The target is the growth inhibitor PemK.

Target sequence: MRGDIHRLRAPQGARGHEQSGARFAVILQSDQLMLSTLLVAPTSRSAQPQSFRPTISIGGESTQVLVEQTTAIAPERLGILVGHVSRDELDCIDDALRLALELD

Starting nanobody, numbered sequentially along the chain: QVQLVESGGGLVQAGGSLRLSCAASRSISINTIMGWYRQAPGKQRELVADILKPGIIDYADSVKGRFTIARDNAKNTAYLQMNSLKPEDTAVYYCNALDVADPDNELWGQGTQVTVSS

In silico complex, binder last:
Amino acid sequence: MRGDIHRLRAPQGARGHEQSGARFAVILQSDQLMLSTLLVAPTSRSAQPQSFRPTISIGGESTQVLVEQTTAIAPERLGILVGHVSRDELDCIDDALRLALELD
Amino acid sequence: QVQLVESGGGLVQAGGSLRLSCAASRSISINTIMGWYRQAPGKQRELVADILKPGIIDYADSVKGRFTIARDNAKNTAYLQMNSLKPEDTAVYYCNALDVADPDNELWGQGTQVTVSS
């Protein structure tokens, strides 16, 4: 669950152009939390590299995890599973979250 | 450029079946999600079904149990078997392909009309 990479479905009632926003997201929420929403960070290949945007591989190609855009979504927004981050990638995401949130 | 060509649409009575095909003009990577969306007049385009590989499939709730998506990688083709069709399934059906390694290059077919008469 945490570290899974999913295609995002459009939000319920969303317009068509909203469906073409972020294509994928990484699940960041702790597997020990049983909530009605799910914390995810979107990915983007076009985003500028930043120290708080770790690089991961999806389908053998690099992309950025936009941890500063972490958001809560309804679980119904989770589309098809496309991958899972490595342990090293997850460690980088955790470091980026600490930086973005000023959590030493 | 890879092109997607849909076929198999048409007019069918409620309760009937249709099988849609989507053929890619060139080989498609194993990391490509193939799928179907539909758009009825005045409505937003909505997901019908996506497939990455057998067992990794996503269906809209409105079609679960009635529609089946399948993929033949040797033919670069996705199929949508539509059973127990209802008038509310009437829409233009679009094939979609998204390579997870190149998500900015999402591909769409031209669409095929499905009309379900009562």
């Amino acid at each position: 669950m945490r570290g899974d990479i999913h295609r995002l479905r459009a939000p319920q009632g969303a317009r068509g152009h909203e469906q073409s926003g972020a294509r994928f997201a990484v699940i960041l929420q702790s597997d020990q939390l049983m909530l009605s929403t799910l914390l995810v960070a979107p990915t983007s290949r076009s985003a500028q590299p930043q120290s708080f945007r770790p690089t991961i591989s999806i389908g053998g190609e690099s992309t950025q995890v936009l941890v500063e855009q972490t958001t809560a979504i309804a679980p119904e927004r989770l589309g098809i599973l496309v991958g899972h981050v490595s342990r090293d990638e997850l460690d980088c995401i955790d470091d980026a979250l600490r930086l973005a949130l000023e959590l030493d | 450029q890879v092109q997607l060509v849909e076929s198999g649409g048409g007019l069918v009575q409620a309760g009937g079946s249709l099988r849609l095909s989507c053929a890619a003009s060139r080989s498609i990577s194993i990391n490509t999600i193939m799928g179907w969306y539909r758009q009825a007049p005045g409505k937003q385009r909505e997901l019908v079904a996506d497939i990455l590989k057998p067992g990794i499939i996503d269906y809209a709730d409105s079609v679960k149990g009635r529609f089946t998506i399948a993929r033949d990688n040797a033919k670069n083709t996705a199929y949508l078997q539509m059973n127990s069709l209802k008038p509310e399934d009437t829409a233009v059906y679009y094939c979609n392909a998204l390579d997870v390694a190149d998500p900015d290059n999402e591909l769409w077919g031209q669409g095929t009309q499905v009309t379900v008469s009562s």

All structures and effects described here are computed predictions about the binding interface, not measurements.

## Mutant 1

What does Asp58→Leu do in the nanobody's CDR2?

Prediction: The mutation is predicted to be neutral, and the starting design remains the reference. Leucine gives up a salt bridge to target Arg9, keeps contact with target Gly79 and adds packing on target Ile80. With other contacts also shifting, gains and losses may cancel.

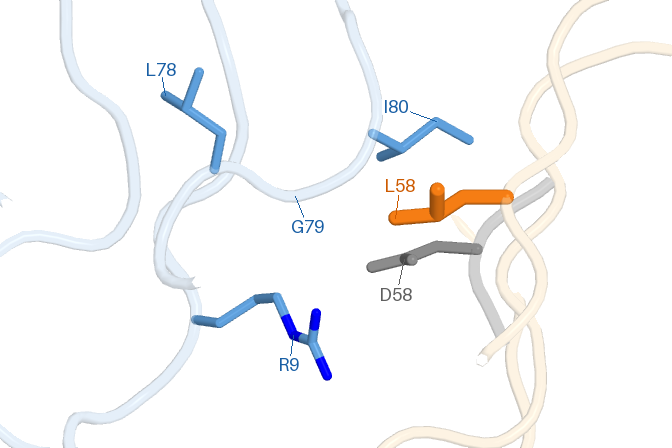
Asp58→Leu near target Arg9, Gly79 and Ile80, with the old side chain gray, the new one orange and target residues blue. These views use one predicted model apiece and draw its polar contacts as dashes; only those that persist from model to model count as bonds in the text.

## Mutant 2

How do Ala101→Pro and Pro103→Ile affect CDR3?

Prediction: This mutant is predicted to bind more weakly. Proline, which has no amide hydrogen, loses Ala101's backbone hydrogen bond to target Arg45. Ile103 only grazes target Arg23, whereas Pro103 hydrogen-bonds to it through the backbone and packs against target Phe24 and Arg45. Either loss could matter.

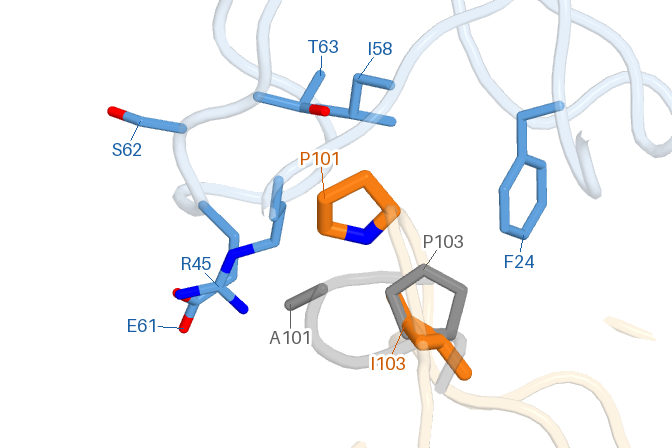
Ala101→Pro and Pro103→Ile near target Phe24, Arg45 and Glu61, with the old binder overlaid on the new pose.

## Mutant 3

What follows from Ile33→Met in CDR1 with Asp104→Lys in CDR3?

Prediction: The pair is expected to hurt greatly, and no reliable binding mode emerges. In the reference, Ile33 rests on target Ile80 and Asp104 lies at the edge of target Arg23. Lysine might be repelled by that arginine, but the mutations cannot be judged separately.

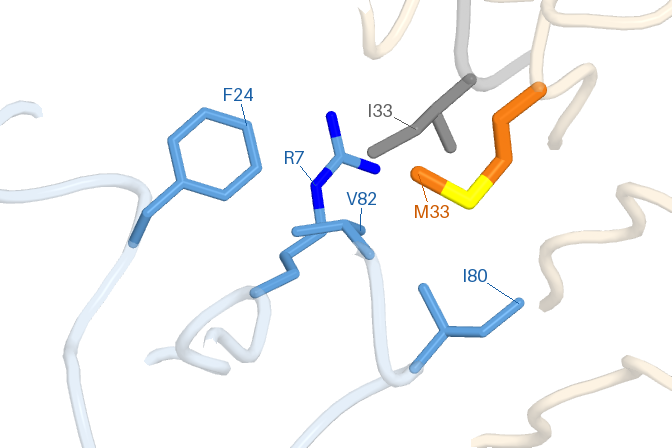
Ile33→Met near target Arg7, Phe24, Ile80 and Val82.

## Mutant 4

What happens with Tyr59→Thr in CDR2 and Pro103→Glu in CDR3?

Prediction: Predicted affinity increases, and this mutant becomes the reference. Glu103 keeps proline's contacts and adds a hydrogen bond to the backbone of target Arg45, while Thr59 loses a backbone hydrogen bond to target Arg9. An acid plausibly suits the arginine-rich surroundings of position 103, though neither mutation is tested alone.

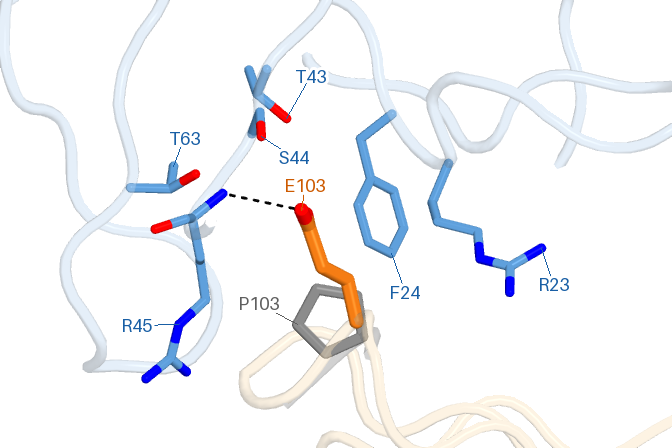
Pro103→Glu near target Arg23, Phe24 and Arg45.

## Mutant 5

What is the effect of Ile33→Asp in CDR1 with Ala101→Pro in CDR3?

Prediction: The combination is predicted to be deleterious. The nanobody docks differently, with Asp33 forming a salt bridge to target Arg23 instead of packing on target Arg7, Ile80 and Val82. Pro101 again lacks the backbone bond to target Arg45. The new ion pair apparently cannot repay these losses.

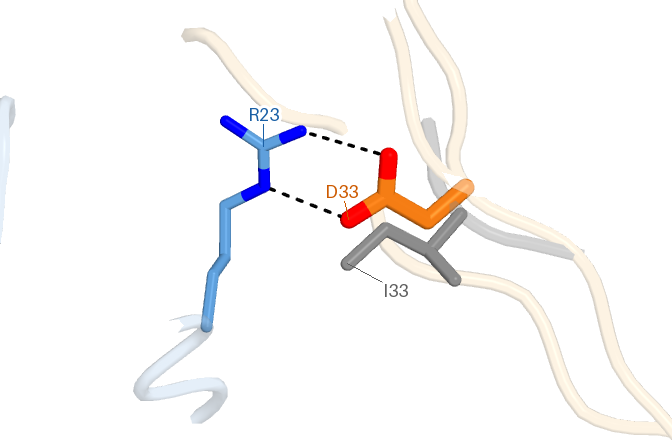
Ile33→Asp near target Arg23, with the old binder overlaid on the new pose.

## Mutant 6

How does Ile33→Trp fare on its own in CDR1?

Prediction: Predicted affinity decreases sharply, and the complex cannot be modelled with confidence. Ile33 nestles against target Arg7, Ile80 and Val82, where tryptophan's double ring is probably too bulky.

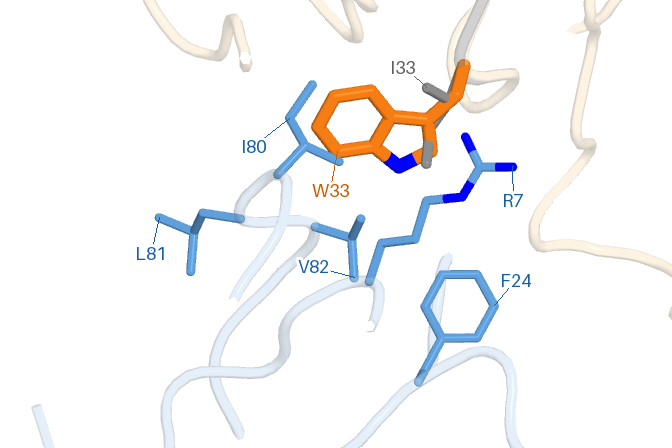
Ile33→Trp near target Arg7, Phe24, Ile80 and Val82, with the mutant overlaid on the earlier design's pose.

## Mutant 7

What does Leu52→Phe do in CDR2?

Prediction: This mutant is predicted to bind more tightly and is the new reference. Leucine only brushes target Ile80, Leu81 and Val82, whereas phenylalanine packs against Ile80 and Val82. The larger ring seems to fill spare room over this hydrophobic patch.

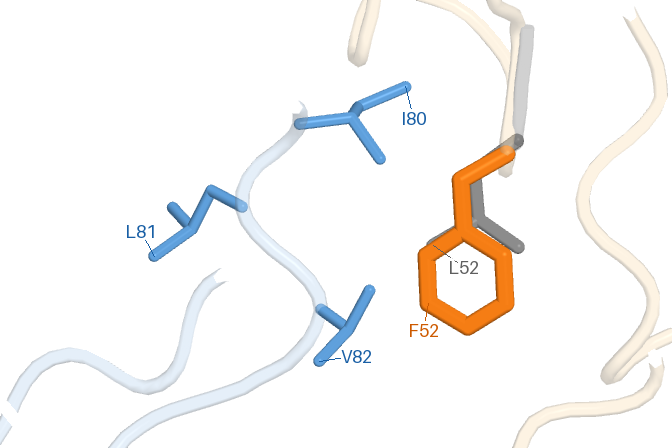
Leu52→Phe near target Ile80, Leu81 and Val82.

## Mutant 8

What comes of Asn31→Arg in CDR1 with Asp50→Asn in CDR2?

Prediction: These mutations are expected to hurt. Arg31 preserves the hydrogen bond to the backbone of target Gly59, but uncharged Asn50 loses the salt bridge to target Arg7. That loss is the likelier cause, despite a new salt bridge between binder Asp102 and target Arg45. The added positive charge at position 31 could also contribute.

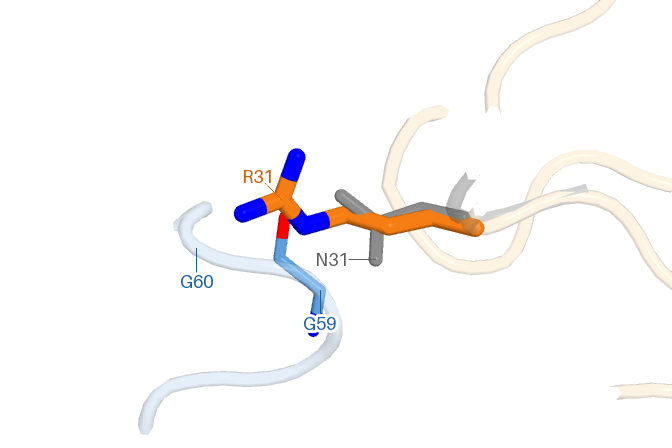
Asn31→Arg near target Gly59 and Gly60.

## Mutant 9

How does Ala101→Asn affect CDR3?

Prediction: The mutation is predicted to be neutral and is not kept. Asparagine retains the backbone bond to target Arg45 and the packing on target Glu61, and adds a hydrogen bond to the backbone of target Gly59. That bond may merely replace one with water.

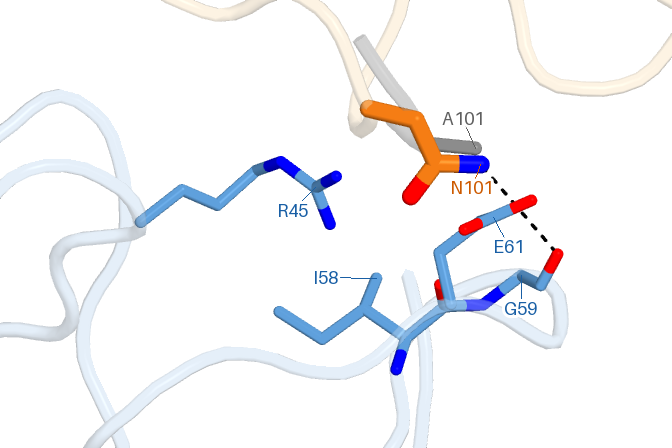
Ala101→Asn near target Arg45, Gly59 and Glu61.

## Mutant 10

What happens with Asp58→Tyr in CDR2 and Leu98→Glu in CDR3?

Prediction: The mutant is predicted to bind much more weakly, with no dependable placement on the target. Tyr58 removes the acid that pairs with target Arg9, and Glu98 replaces a leucine packed against target Arg7, Arg23 and Phe24. Burying a charge there may be costly even beside arginines, although tyrosine's bulk could also be responsible.

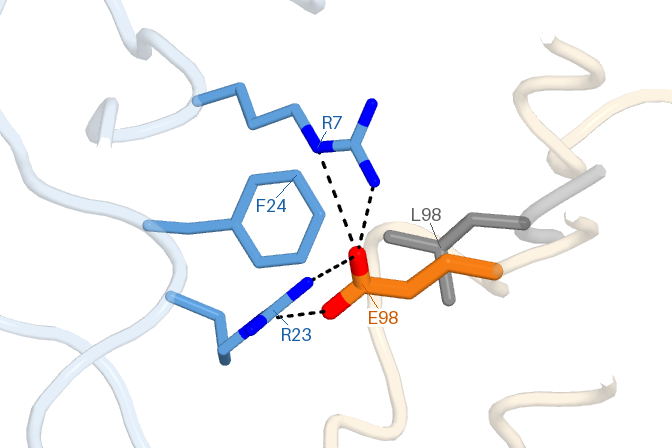
Leu98→Glu near target Arg7, Arg23 and Phe24.

## Mutant 11

What follows from Phe52→Met in CDR2 with Glu103→Gln in CDR3?

Prediction: The pair is predicted to be strongly deleterious. Met52 still touches target Ile80 but no longer reaches Val82. Gln103 trades its contacts with target Arg23 and Arg45 for packing on Phe24 and a hydrogen bond to Thr43. Losing the ring, the charge or both could explain the drop.

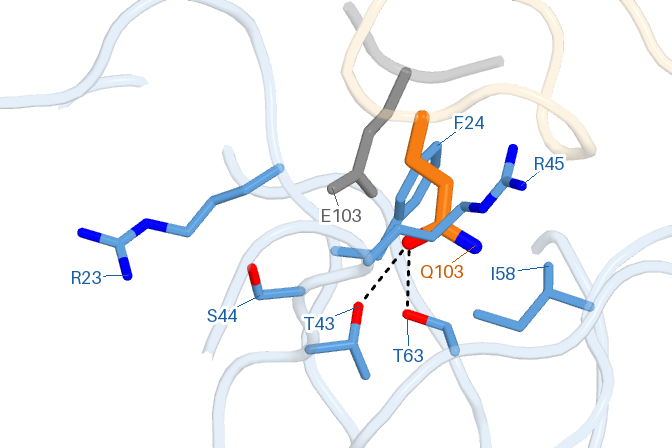
Glu103→Gln near target Arg23, Phe24, Thr43 and Arg45.

## Mutant 12

What is the effect of Ile30→Thr in CDR1 with Asp58→Leu in CDR2?

Prediction: Together they are expected to help, and both enter the reference. Neither residue at position 30 contacts the target consistently. Leu58 gives up the salt bridge to target Arg9 and packs on target Gly79 as well as Ile80. Since Asp58→Leu is predicted to be neutral in the starting design, the gain may depend on Thr30 or the intervening mutations; the contacts do not settle this.

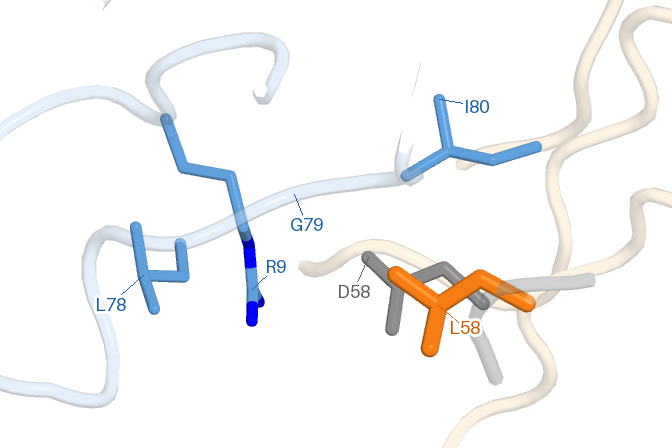
Asp58→Leu near target Arg9, Gly79 and Ile80.

## Mutant 13

How does Glu103→Trp fare in CDR3?

Prediction: Predicted affinity decreases steeply. Tryptophan packs more broadly, reaching target Phe24, Ile58 and Thr63, but loses the hydrogen bond to the backbone of target Arg45. Binder Ile33 and Leu98 also lose some packing. Extra bulk appears a poor substitute for glutamate's charge and hydrogen bond.

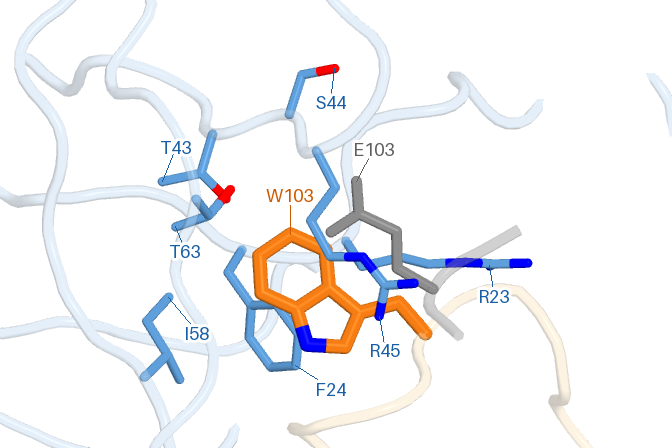
Glu103→Trp near target Arg23, Phe24, Arg45, Ile58 and Thr63.

## Mutant 14

What comes of Asn31→His in CDR1 with Asp50→Tyr in CDR2?

Prediction: The mutant is predicted to bind far more weakly, and its position on the target is uncertain. In the reference, Asn31 hydrogen-bonds to the backbone of target Gly59 and Asp50 pairs with target Arg7. Tyrosine cannot form that salt bridge and may crowd the site, but histidine's share is unknown.

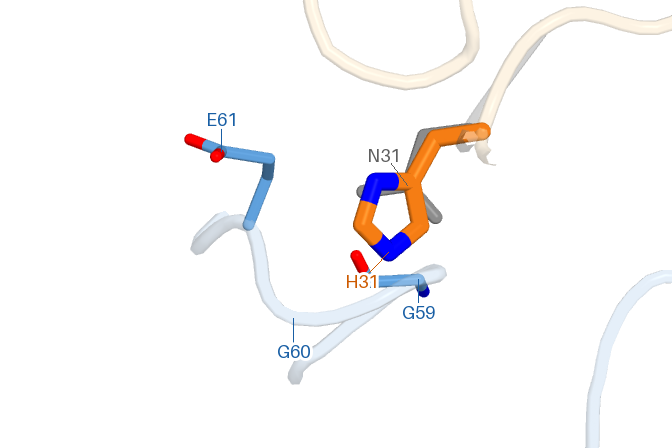
Asn31→His near target Gly59, Gly60 and Glu61.

## Mutant 15

What happens when Asn31→His in CDR1 is paired with Glu106→Phe in CDR3?

Prediction: This pairing is expected to hurt badly. His31 moves its hydrogen bond from target Gly59 to Glu61. Phe106 packs on target Gln19 and Arg23 but forfeits salt bridges to Arg7 and Arg23. The lost charge is a plausible cause, although histidine appears in both this mutant and the previous one and cannot be cleared.

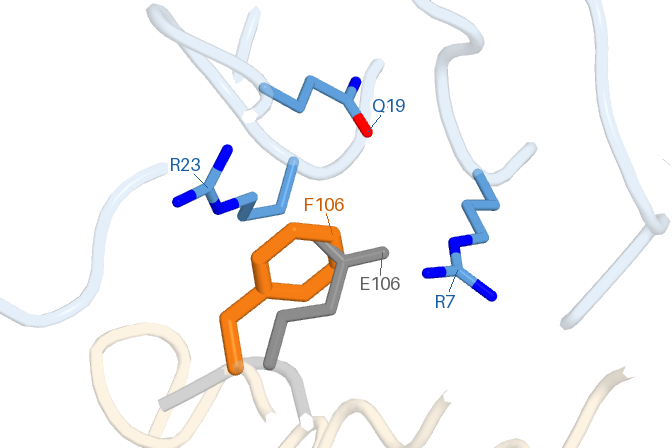
Glu106→Phe near target Arg7, Gln19 and Arg23.

## Mutant 16

What does Ile56→Ser do in CDR2?

Prediction: Predicted affinity is about unchanged, so the reference keeps isoleucine. Serine exchanges packing on target Ile80 for a hydrogen bond to the backbone of target Leu81, apparently an even trade.

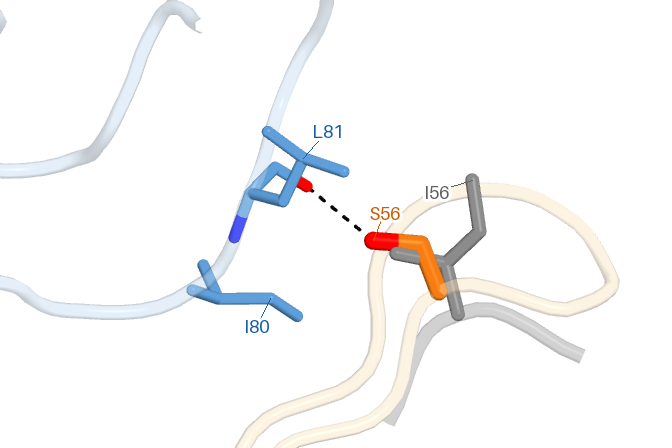
Ile56→Ser near target Ile80 and Leu81.

## Mutant 17

How do Ile33→Met in CDR1 and Ile56→Val in CDR2 fare together?

Prediction: They are predicted to be deleterious. Met33 still packs on target Arg7, Phe24, Ile80 and Val82, and Val56 still touches Ile80, so the contacts do not explain the result. Because position 56 tolerates serine, flexible methionine at position 33 is the likelier, though unproven, cause.

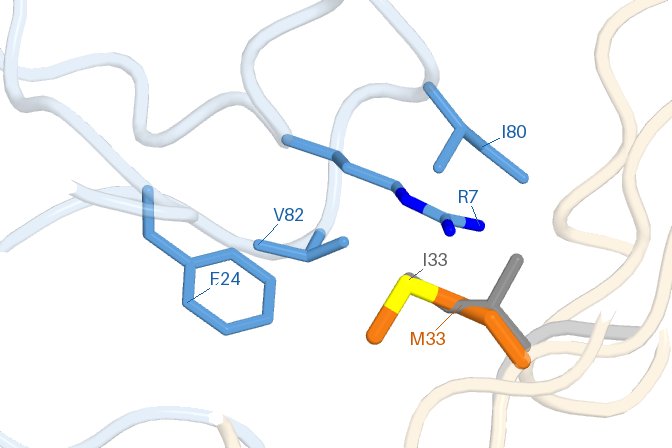
Ile33→Met near target Arg7, Phe24, Ile80 and Val82.

## The resulting design

The best design is mutant 12, which carries Ile30→Thr, Leu52→Phe, Asp58→Leu, Tyr59→Thr and Pro103→Glu. Its interface is modelled with confidence, and it is predicted to bind much more tightly than the starting nanobody.

Final sequence: QVQLVESGGGLVQAGGSLRLSCAASRSISTNTIMGWYRQAPGKQRELVADIFKPGIILTADSVKGRFTIARDNAKNTAYLQMNSLKPEDTAVYYCNALDVADEDNELWGQGTQVTVSS

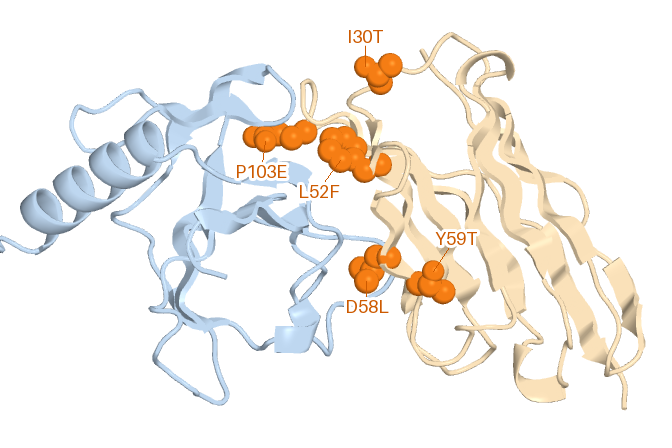
The final complex, with the target pale blue, the binder pale orange and the side chains that differ from the start as orange spheres.

## What PemK wants from a binder

The predictions favor acidic side chains facing the target's arginines. Binder Asp50 pairs with target Arg7, Glu106 pairs with Arg7 and Arg23, and Glu103 lies against Arg23 and Arg45 while hydrogen-bonding to the latter's backbone. Every mutant that removes one of these acids is predicted to bind more weakly, though most carry a second mutation. The salt bridge to target Arg9 appears dispensable.

They also favor well-fitted hydrophobic side chains over target Phe24, Ile80 and Val82: compact isoleucine at binder position 33, phenylalanine at 52 and leucine at 98. Binder position 56 tolerates serine, and position 101 accepts alanine or asparagine, both of which keep the backbone bond to target Arg45.

The clearest thing to avoid is tryptophan at binder position 33 or 103. On the weaker evidence of paired mutations, the predictions also disfavor methionine at 33, a charge at 33 or 98, proline at 101 and histidine at 31.